# Fitting a minibinder to electric eel FGF21

The target is fibroblast growth factor 21 (FGF21), isoform X1, from the electric eel, Electrophorus electricus. The sequence used here may cover just one domain.

Target sequence: MMTRCGRDHLYTEFKHRGLFLEMFPNGTITGTPRQTGHTVIELKAVKSGETAIWGVMSSRYLCIDASGQLFSLSVYLDADCSFIEQLESDGYTHFLSTYHKLPVSLNFKGLPQKHMLPYSQFLPLRNNLFSRD

The site spans several strands and their adjoining loops. It includes the target's Tyr11 and Glu13, a stretch from Leu87 to Tyr92, and another from Leu123 to Asn128. The binder is a helical protein of 81 residues that faces this surface with helices 1, 2 and 4.

Starting binder: MSVPERRHAVLRMANIFERLPDREAYELNLVIQRAETREELERAMARIRRILRRQTAREPLFSAQQQRYLRIARRLIRRYR

In silico complex, binder last:
């Protein structure tokens, strides 16, 4: 309980390039190589075994549609914004849409299912993002 | 293993501890992300091993999920070269 009151950055690497999930108030979702105010995330338990990904600065929930495309909403929607958060034996955290069964991936080009999806293995790093810029 | 690859491996191990206080986790992550040499990363690994010893001493108080996280951490840290 106490360790989940903290805030994180969701960091992921693919082919030696690292990105942080970044969520903007206008609804834009992107990957950025640096921690910013918009990369601060809160992982919220919404039901037993289900997690919401909330952008602190944007006040929006990360969501995924039936095609696997990421979007965000200011109001939580169970069908699109619930994820199964799993630390796997490889030491990475994966987020799988509870209802669409699609992974969170910073893959804006949509790779085939038989290949490793880029930017889908996350490290939730404790944040320091409210340091001055 | 290159320094960037080593940094990523060390960062992965540092971020498995579910019950690590936020300040300690933040400071550890900062040191690892800013490390430019293998020596700096090995010092971070020494700290990670101390955290593992501390968490292992508290393991009987952990939930089943927390114990699973600790087993994953122990395995990855043991395999680290």

Every structure and outcome here is computed rather than measured, with each change judged by how a structure prediction model rates the interface. Each trial modifies the current lead, the best design so far, and is compared with it.

## Trial 1: Y26L

The binder's Tyr26, on helix 2, rests against the target's loop residues Asn127 and Asn128. Replacing it with leucine is predicted to weaken binding sharply, and the model can no longer place the binder reliably. Leucine is shorter and lacks both ring and hydroxyl, so it probably suits this polar loop less well.

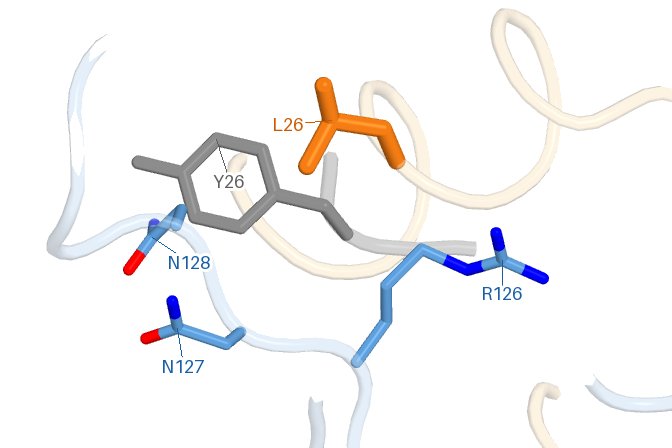
Y26L beside the target's Arg126, Asn127 and Asn128, with the old side chain in gray, the new one in orange and target residues in blue. Dashes in these pictures mark polar contacts in a single prediction; some don't hold up in repeat predictions, and the text doesn't count them.

## Trial 2: E5F, R12F and E18F

Three charged residues on helix 1 become phenylalanine. Glu5 touches the target's His16, and Glu18 grazes its Thr3 and Arg126. Arg12 hydrogen bonds to the target's Asp90 backbone while lying across Gly91, Tyr92 and Leu123.

The variant comes out far behind in the prediction, with no dependable binding geometry. Phenylalanine cannot supply Arg12's hydrogen bond, though any of the substitutions could be responsible.

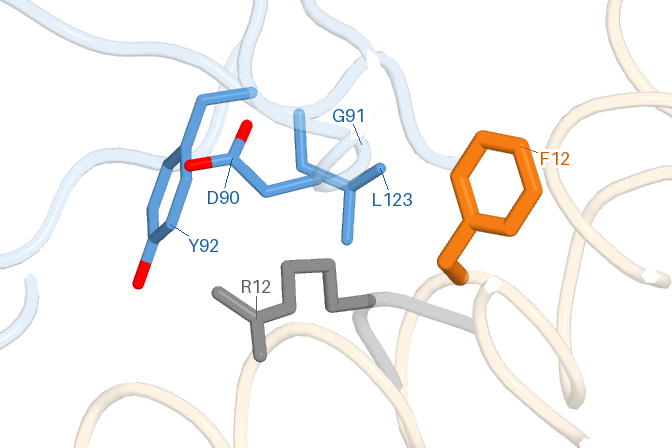
R12F with the target's Asp90, Gly91, Tyr92 and Leu123.

## Trial 3: R12Y, I16T and D22T

Here Arg12, the binder's link to the target's Asp90 backbone, becomes tyrosine. Threonine replaces both Ile16, which contacts the target's Leu87, and the loop residue Asp22, which forms a salt bridge with the target's Arg126.

By the score, the result is greatly inferior, and its placement is uncertain. A hydrogen bond, a hydrophobic contact and a charge pair are all at risk, and their effects cannot be separated.

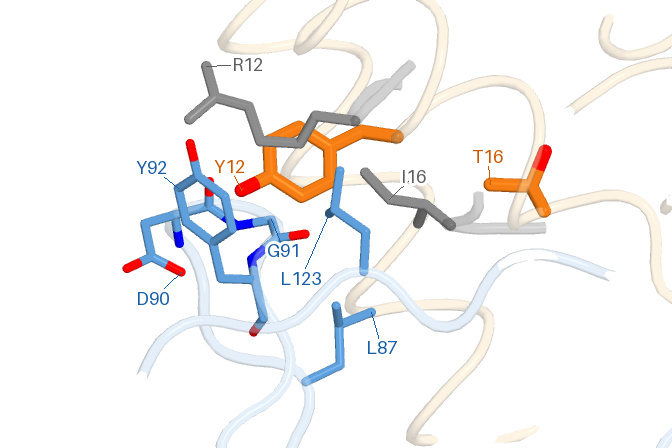
R12Y and I16T, overlaid on the earlier pose, near the target's Leu87, Asp90, Tyr92 and Leu123.

## Trial 4: R19T, Q33M and Y69F

The binder's Arg19, on helix 1, has no consistent partner. Gln33, on helix 2, brushes the target's Phe20, Gln35 and Leu125, while Tyr69, on helix 4, leans on its Leu87.

Predicted binding falls steeply, leaving no trustworthy complex to inspect. Each substitution reduces hydrogen bonding capacity, but the starting contacts do not single out a cause.

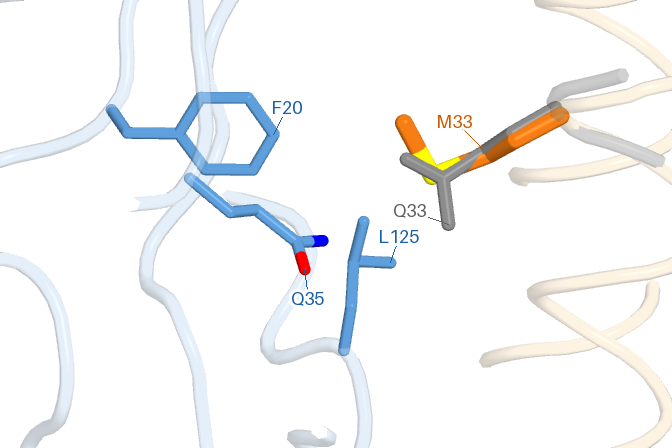
Q33M, overlaid on the earlier pose, with the target's Phe20, Gln35 and Leu125.

## Trial 5: L76S

Leu76, on the binder's helix 4, makes only glancing contact with the target's Ser89, Asp90 and Gly91. With serine in its place, the design is far inferior by the score and lacks a well-defined docking position. So light a contact hardly explains this. Leucine may also support the binder's own fold, which a small polar residue would do poorly.

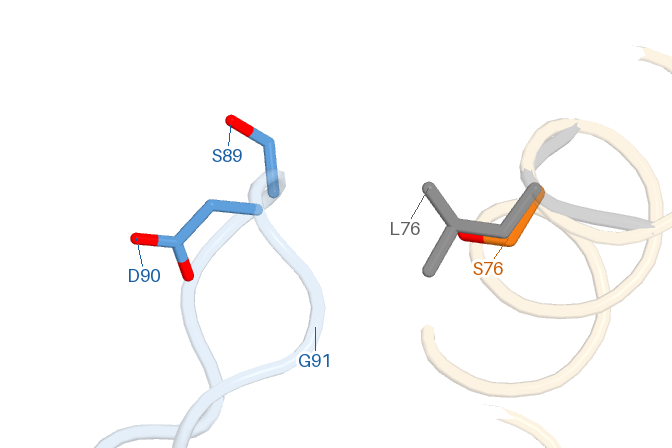
L76S, overlaid on the earlier pose, beside the target's Ser89, Asp90 and Gly91.

## Trial 6: L11M

On helix 1, the binder's Leu11 nestles against the target's Tyr11, Leu123 and Leu125. Methionine here is predicted to weaken binding greatly, and the arrangement of the two proteins becomes unclear. Both side chains are hydrophobic, so the patch may prefer leucine's compact, branched shape to a longer, more flexible one.

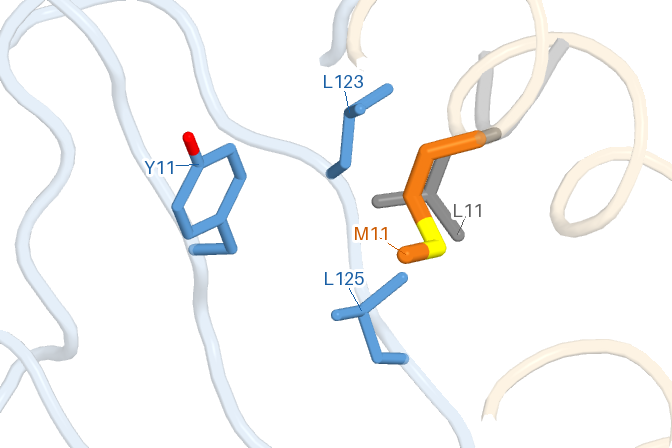
L11M among the target's Tyr11, Leu123 and Leu125.

## Trial 7: R75H

Arg75, on the binder's helix 4, touches the target's Ser89 and hydrogen bonds to its backbone. Histidine leaves the prediction essentially level, and the starting design remains the current lead.

The shorter side chain keeps no regular contact with the target, and the binder's Tyr26 also loses touch with the target's Asn127. These contacts appear dispensable.

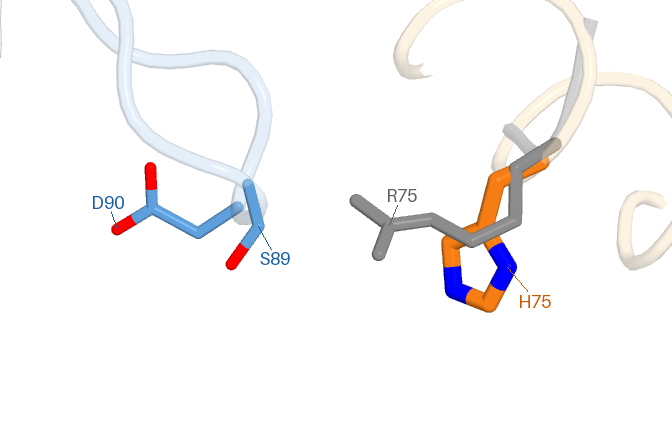
R75H near the target's Ser89 and Asp90.

## Trial 8: R12K, N15A and L76P

These substitutions alter the binder's Arg12, bonded to the target's Asp90 backbone; Asn15, which sits against the target's Leu125; and Leu76, which skims the target's Ser89 to Gly91.

Together they fall far behind in the prediction, with no reliable docking. Lysine keeps the charge but not arginine's flat bonding group, alanine offers less surface, and proline may disrupt helix 4. Any of these could contribute.

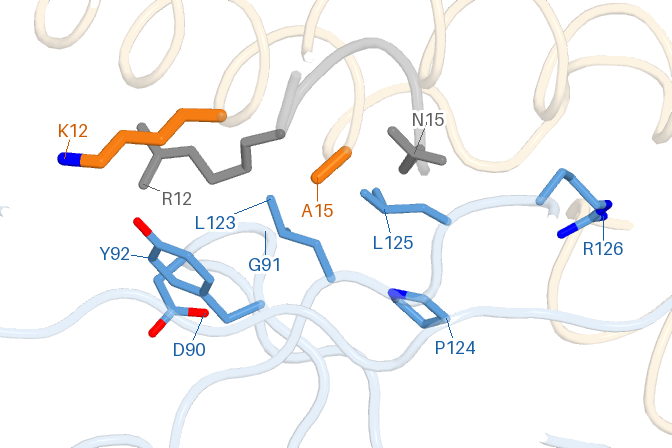
R12K and N15A, overlaid on the earlier pose, with the target's Asp90 to Tyr92 and Leu123 to Arg126.

## Trial 9: H8N

The binder's His8, on helix 1, lies against the target's Glu13 and Tyr92 and hydrogen bonds to both. Asparagine is inferior by the score, and the model is unsure where the binder sits. In this starting arrangement, a smaller amide may be unable to bridge both partners as the ring does.

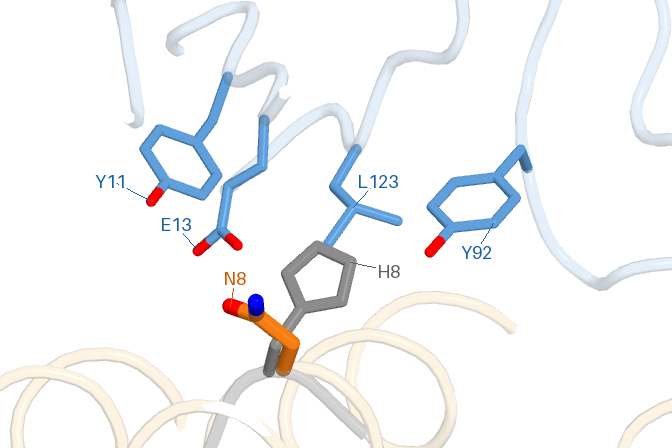
H8N, overlaid on the earlier pose, with the target's Tyr11, Glu13, Tyr92 and Leu123.

## Trial 10: L30V

Leu30, on the binder's helix 2, has no persistent contact with the target. Swapping it for valine makes no appreciable difference to predicted binding, so the substitution is not kept. Valine also stays clear of the target, which probably explains the tolerance.

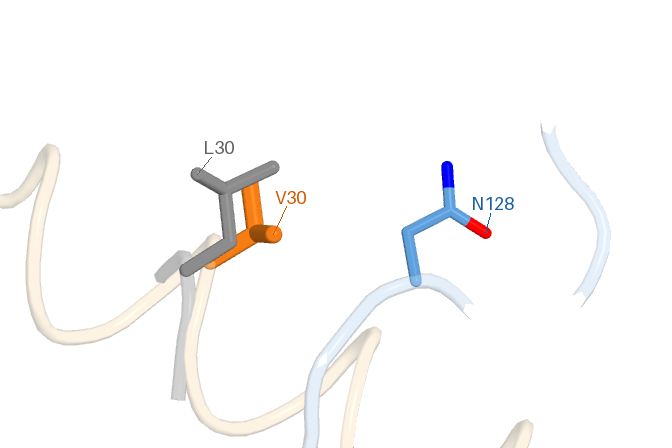
L30V near the target's Asn128.

## Trial 11: A25V, N29A and L76K

On the binder's helix 2, Ala25 meets the target's Arg126, and Asn29 lightly touches its Leu125 and Arg126. On helix 4, Leu76 borders the target's Ser89 to Gly91.

The combination is predicted to weaken binding severely and yields no settled complex. Valine could crowd the target's Arg126, alanine removes a polar group, and lysine puts charge at a hydrophobic position. The trial cannot distinguish these effects.

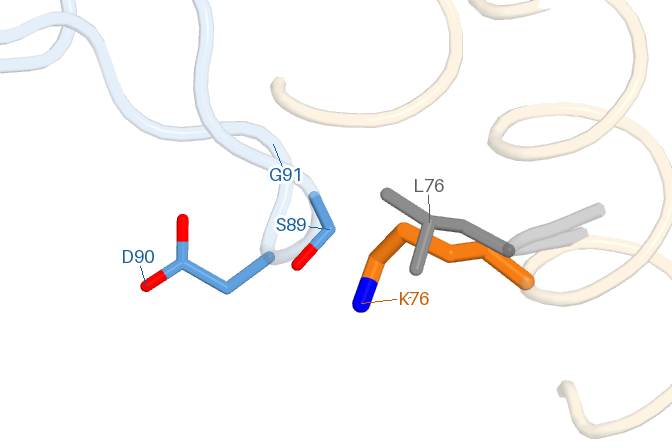
L76K beside the target's Ser89, Asp90 and Gly91.

## Trial 12: Q33L

This time the binder's Gln33, in faint contact with the target's Phe20, Gln35 and Leu125, changes alone. Leucine comes out behind in the prediction, and its position on the target is doubtful. Despite the hydrophobic neighbors, this spot may need a polar tip, which neither leucine nor the methionine of trial 4 provides.

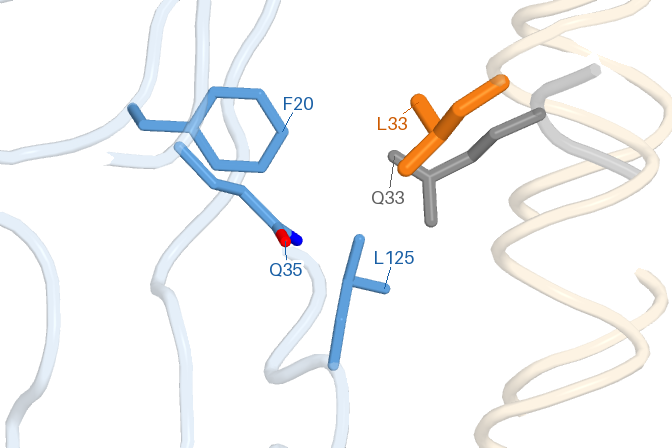
Q33L with the target's Phe20, Gln35 and Leu125.

## Trial 13: R68M

Arg68 reaches from the binder's helix 4 to hydrogen bond with the backbone of the target's Leu87. The methionine variant is much inferior by the score, and the model cannot settle on a placement. Methionine keeps much of the length but cannot donate that bond, suggesting that arginine's charged end helps position the helix.

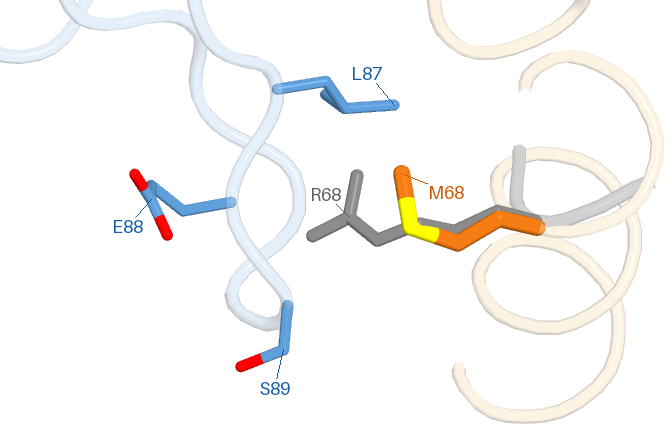
R68M, overlaid on the earlier pose, near the target's Leu87, Glu88 and Ser89.

## Trial 14: A64P

Ala64, in the binder's helix 4, makes no lasting contact with the target. Proline here is predicted to strengthen binding greatly, and this variant becomes the current lead.

Proline does not engage the target either, but the binder settles into a different position. Its Arg12 gains a hydrogen bond to the target's Tyr92, its Asn15 reaches Leu123, and its His8 trades Glu13 for Tyr11. The binder's Glu5 leaves the target's His16.

The benefit appears indirect. Proline restricts the backbone and can suit the beginning of a helix, so it may steady helix 4, though the contacts do not establish this.

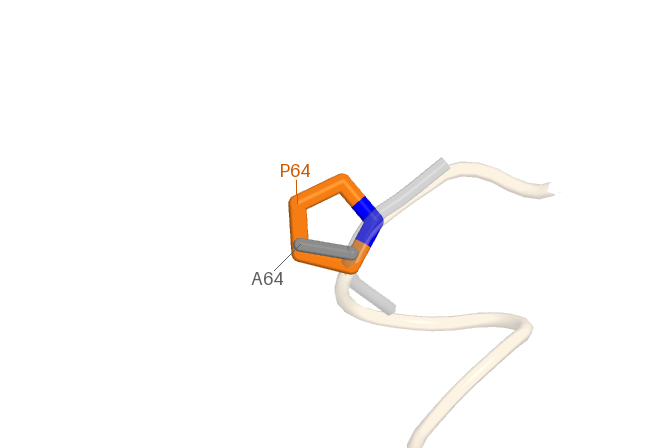
A64P, with the old binder overlaid on the new pose and no target residue close enough to draw.

## Trial 15: N29W

In the current lead, the binder's Asn29 lies against the target's Arg126 and hydrogen bonds to the backbone of Pro124 and Arg126. Tryptophan drops far behind in the prediction, with no credible docked structure. Its large ring probably cannot fit where a small polar group approaches the target's backbone so closely.

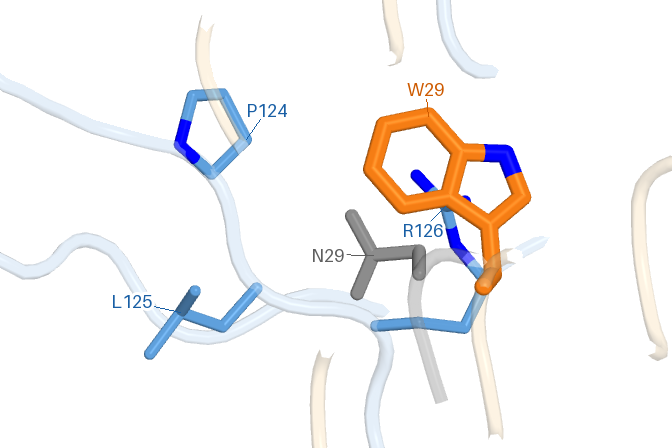
N29W, overlaid on the earlier pose, with the target's Pro124, Leu125 and Arg126.

## Trial 16: H8D

The binder's His8 now rests on the target's Tyr11. Aspartate at this position is superior by the score and is carried forward alongside A64P.

Asp8 hydrogen bonds to the target's Tyr92, while the binder's Arg12 loses its own bond to that residue. A carboxylate is a good acceptor for a tyrosine hydroxyl, which may outweigh the repulsion from the target's nearby Glu13. Asparagine was tried before the binder moved, when His8 still bonded to Glu13, so the two trials do not isolate the effect of charge.

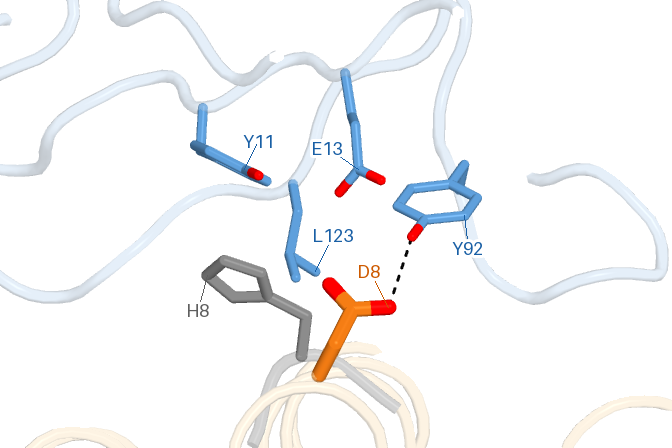
H8D with the target's Tyr11, Glu13, Tyr92 and Leu123.

## Trial 17: P21G, N29D and Q65R

Neither the binder's Pro21, in a loop, nor its Gln65, on helix 4, regularly meets the target. Its Asn29 bonds to the target's backbone at Pro124 and Arg126. The three substitutions together come out ahead in the prediction, and all join the current lead.

Asp29 keeps the contacts with the target's Arg126 and forms a salt bridge with its Arg4. Gly21 stays off the target, and Arg65 just reaches its Glu85. Elsewhere, the binder's Glu18 switches its salt bridge from Arg126 to Arg4, and its Asn15 bonds to the Pro124 backbone. The binder's Tyr26 now bonds to Arg126 through its backbone instead of its side chain.

A small acid between two target arginines is a plausible source of the gain, but N29D is never tested alone.

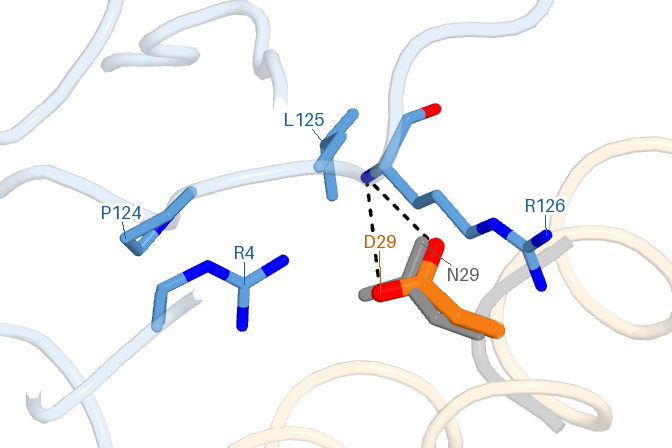
N29D with the target's Arg4, Pro124, Leu125 and Arg126.

## Trial 18: L30E

The binder's Leu30 now sits against the target's Arg126 and Asn128. Glutamate is predicted to weaken binding, so leucine stays.

Glu30 keeps the contact with Asn128 but not Arg126, and the binder's Asp29 loses its salt bridge to the target's Arg4. Another acid beside the binder's Glu27 and Asp29 may disturb the charge pairing while giving up useful nonpolar surface. Valine was tolerated here, but at a stage when this position was out of contact.

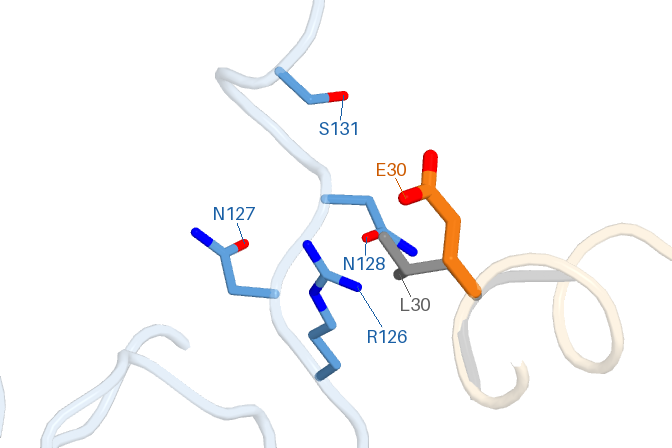
L30E near the target's Arg126, Asn127, Asn128 and Ser131.

## What this target wants from a binder

The best design overall comes from trial 17 and carries H8D, P21G, N29D, A64P and Q65R. It is far superior to the start by the score, and its interface is predicted with confidence.

Final binder: MSVPERRDAVLRMANIFERLGDREAYELDLVIQRAETREELERAMARIRRILRRQTAREPLFSPRQQRYLRIARRLIRRYR

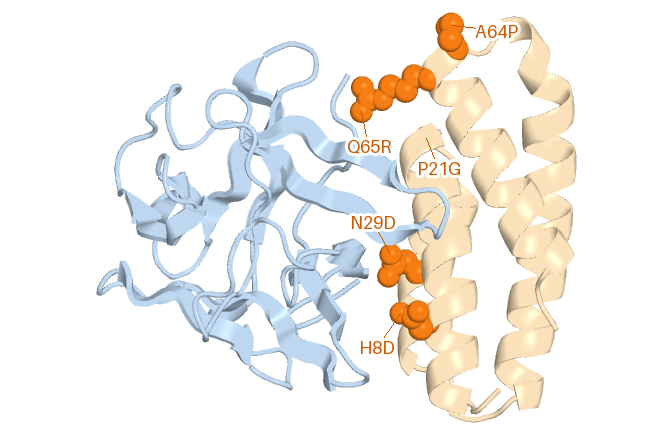
The whole final complex, with the target in pale blue, the binder in pale orange and side chains that differ from the start as orange spheres.

The predictions favor well-fitted nonpolar contacts around the target's exposed leucines. The binder's Leu11 meets Leu125, while its Ile16, Tyr69 and Ile72 gather around Leu87. Leucine is also preferred at binder positions 30 and 76, and tyrosine at 26, against the target's Arg126.

They also favor polar side chains that reach the target's backbone: the binder's Arg12 to Asp90, Asn15 to Pro124, Gln33 to Arg126, and Arg68 to Leu87. Single substitutions support positions 33 and 68, whereas 12 and 15 change only in combinations.

Charges pair up around these contacts. The binder's Glu18 and Asp29 meet the target's Arg4, its Glu27 meets Arg126, and its Arg19 meets Glu85. Aspartate at binder position 8 suits the target's Tyr92 in the shifted pose. Away from the interface, proline at binder position 64 brings the largest predicted gain.

The predictions argue against a bulky ring at binder position 29, an extra acid at 30, serine at 76, and nonpolar replacements at 33 or 68. Even a mild swap such as L11M can be costly, so they favor matching shape as well as chemistry.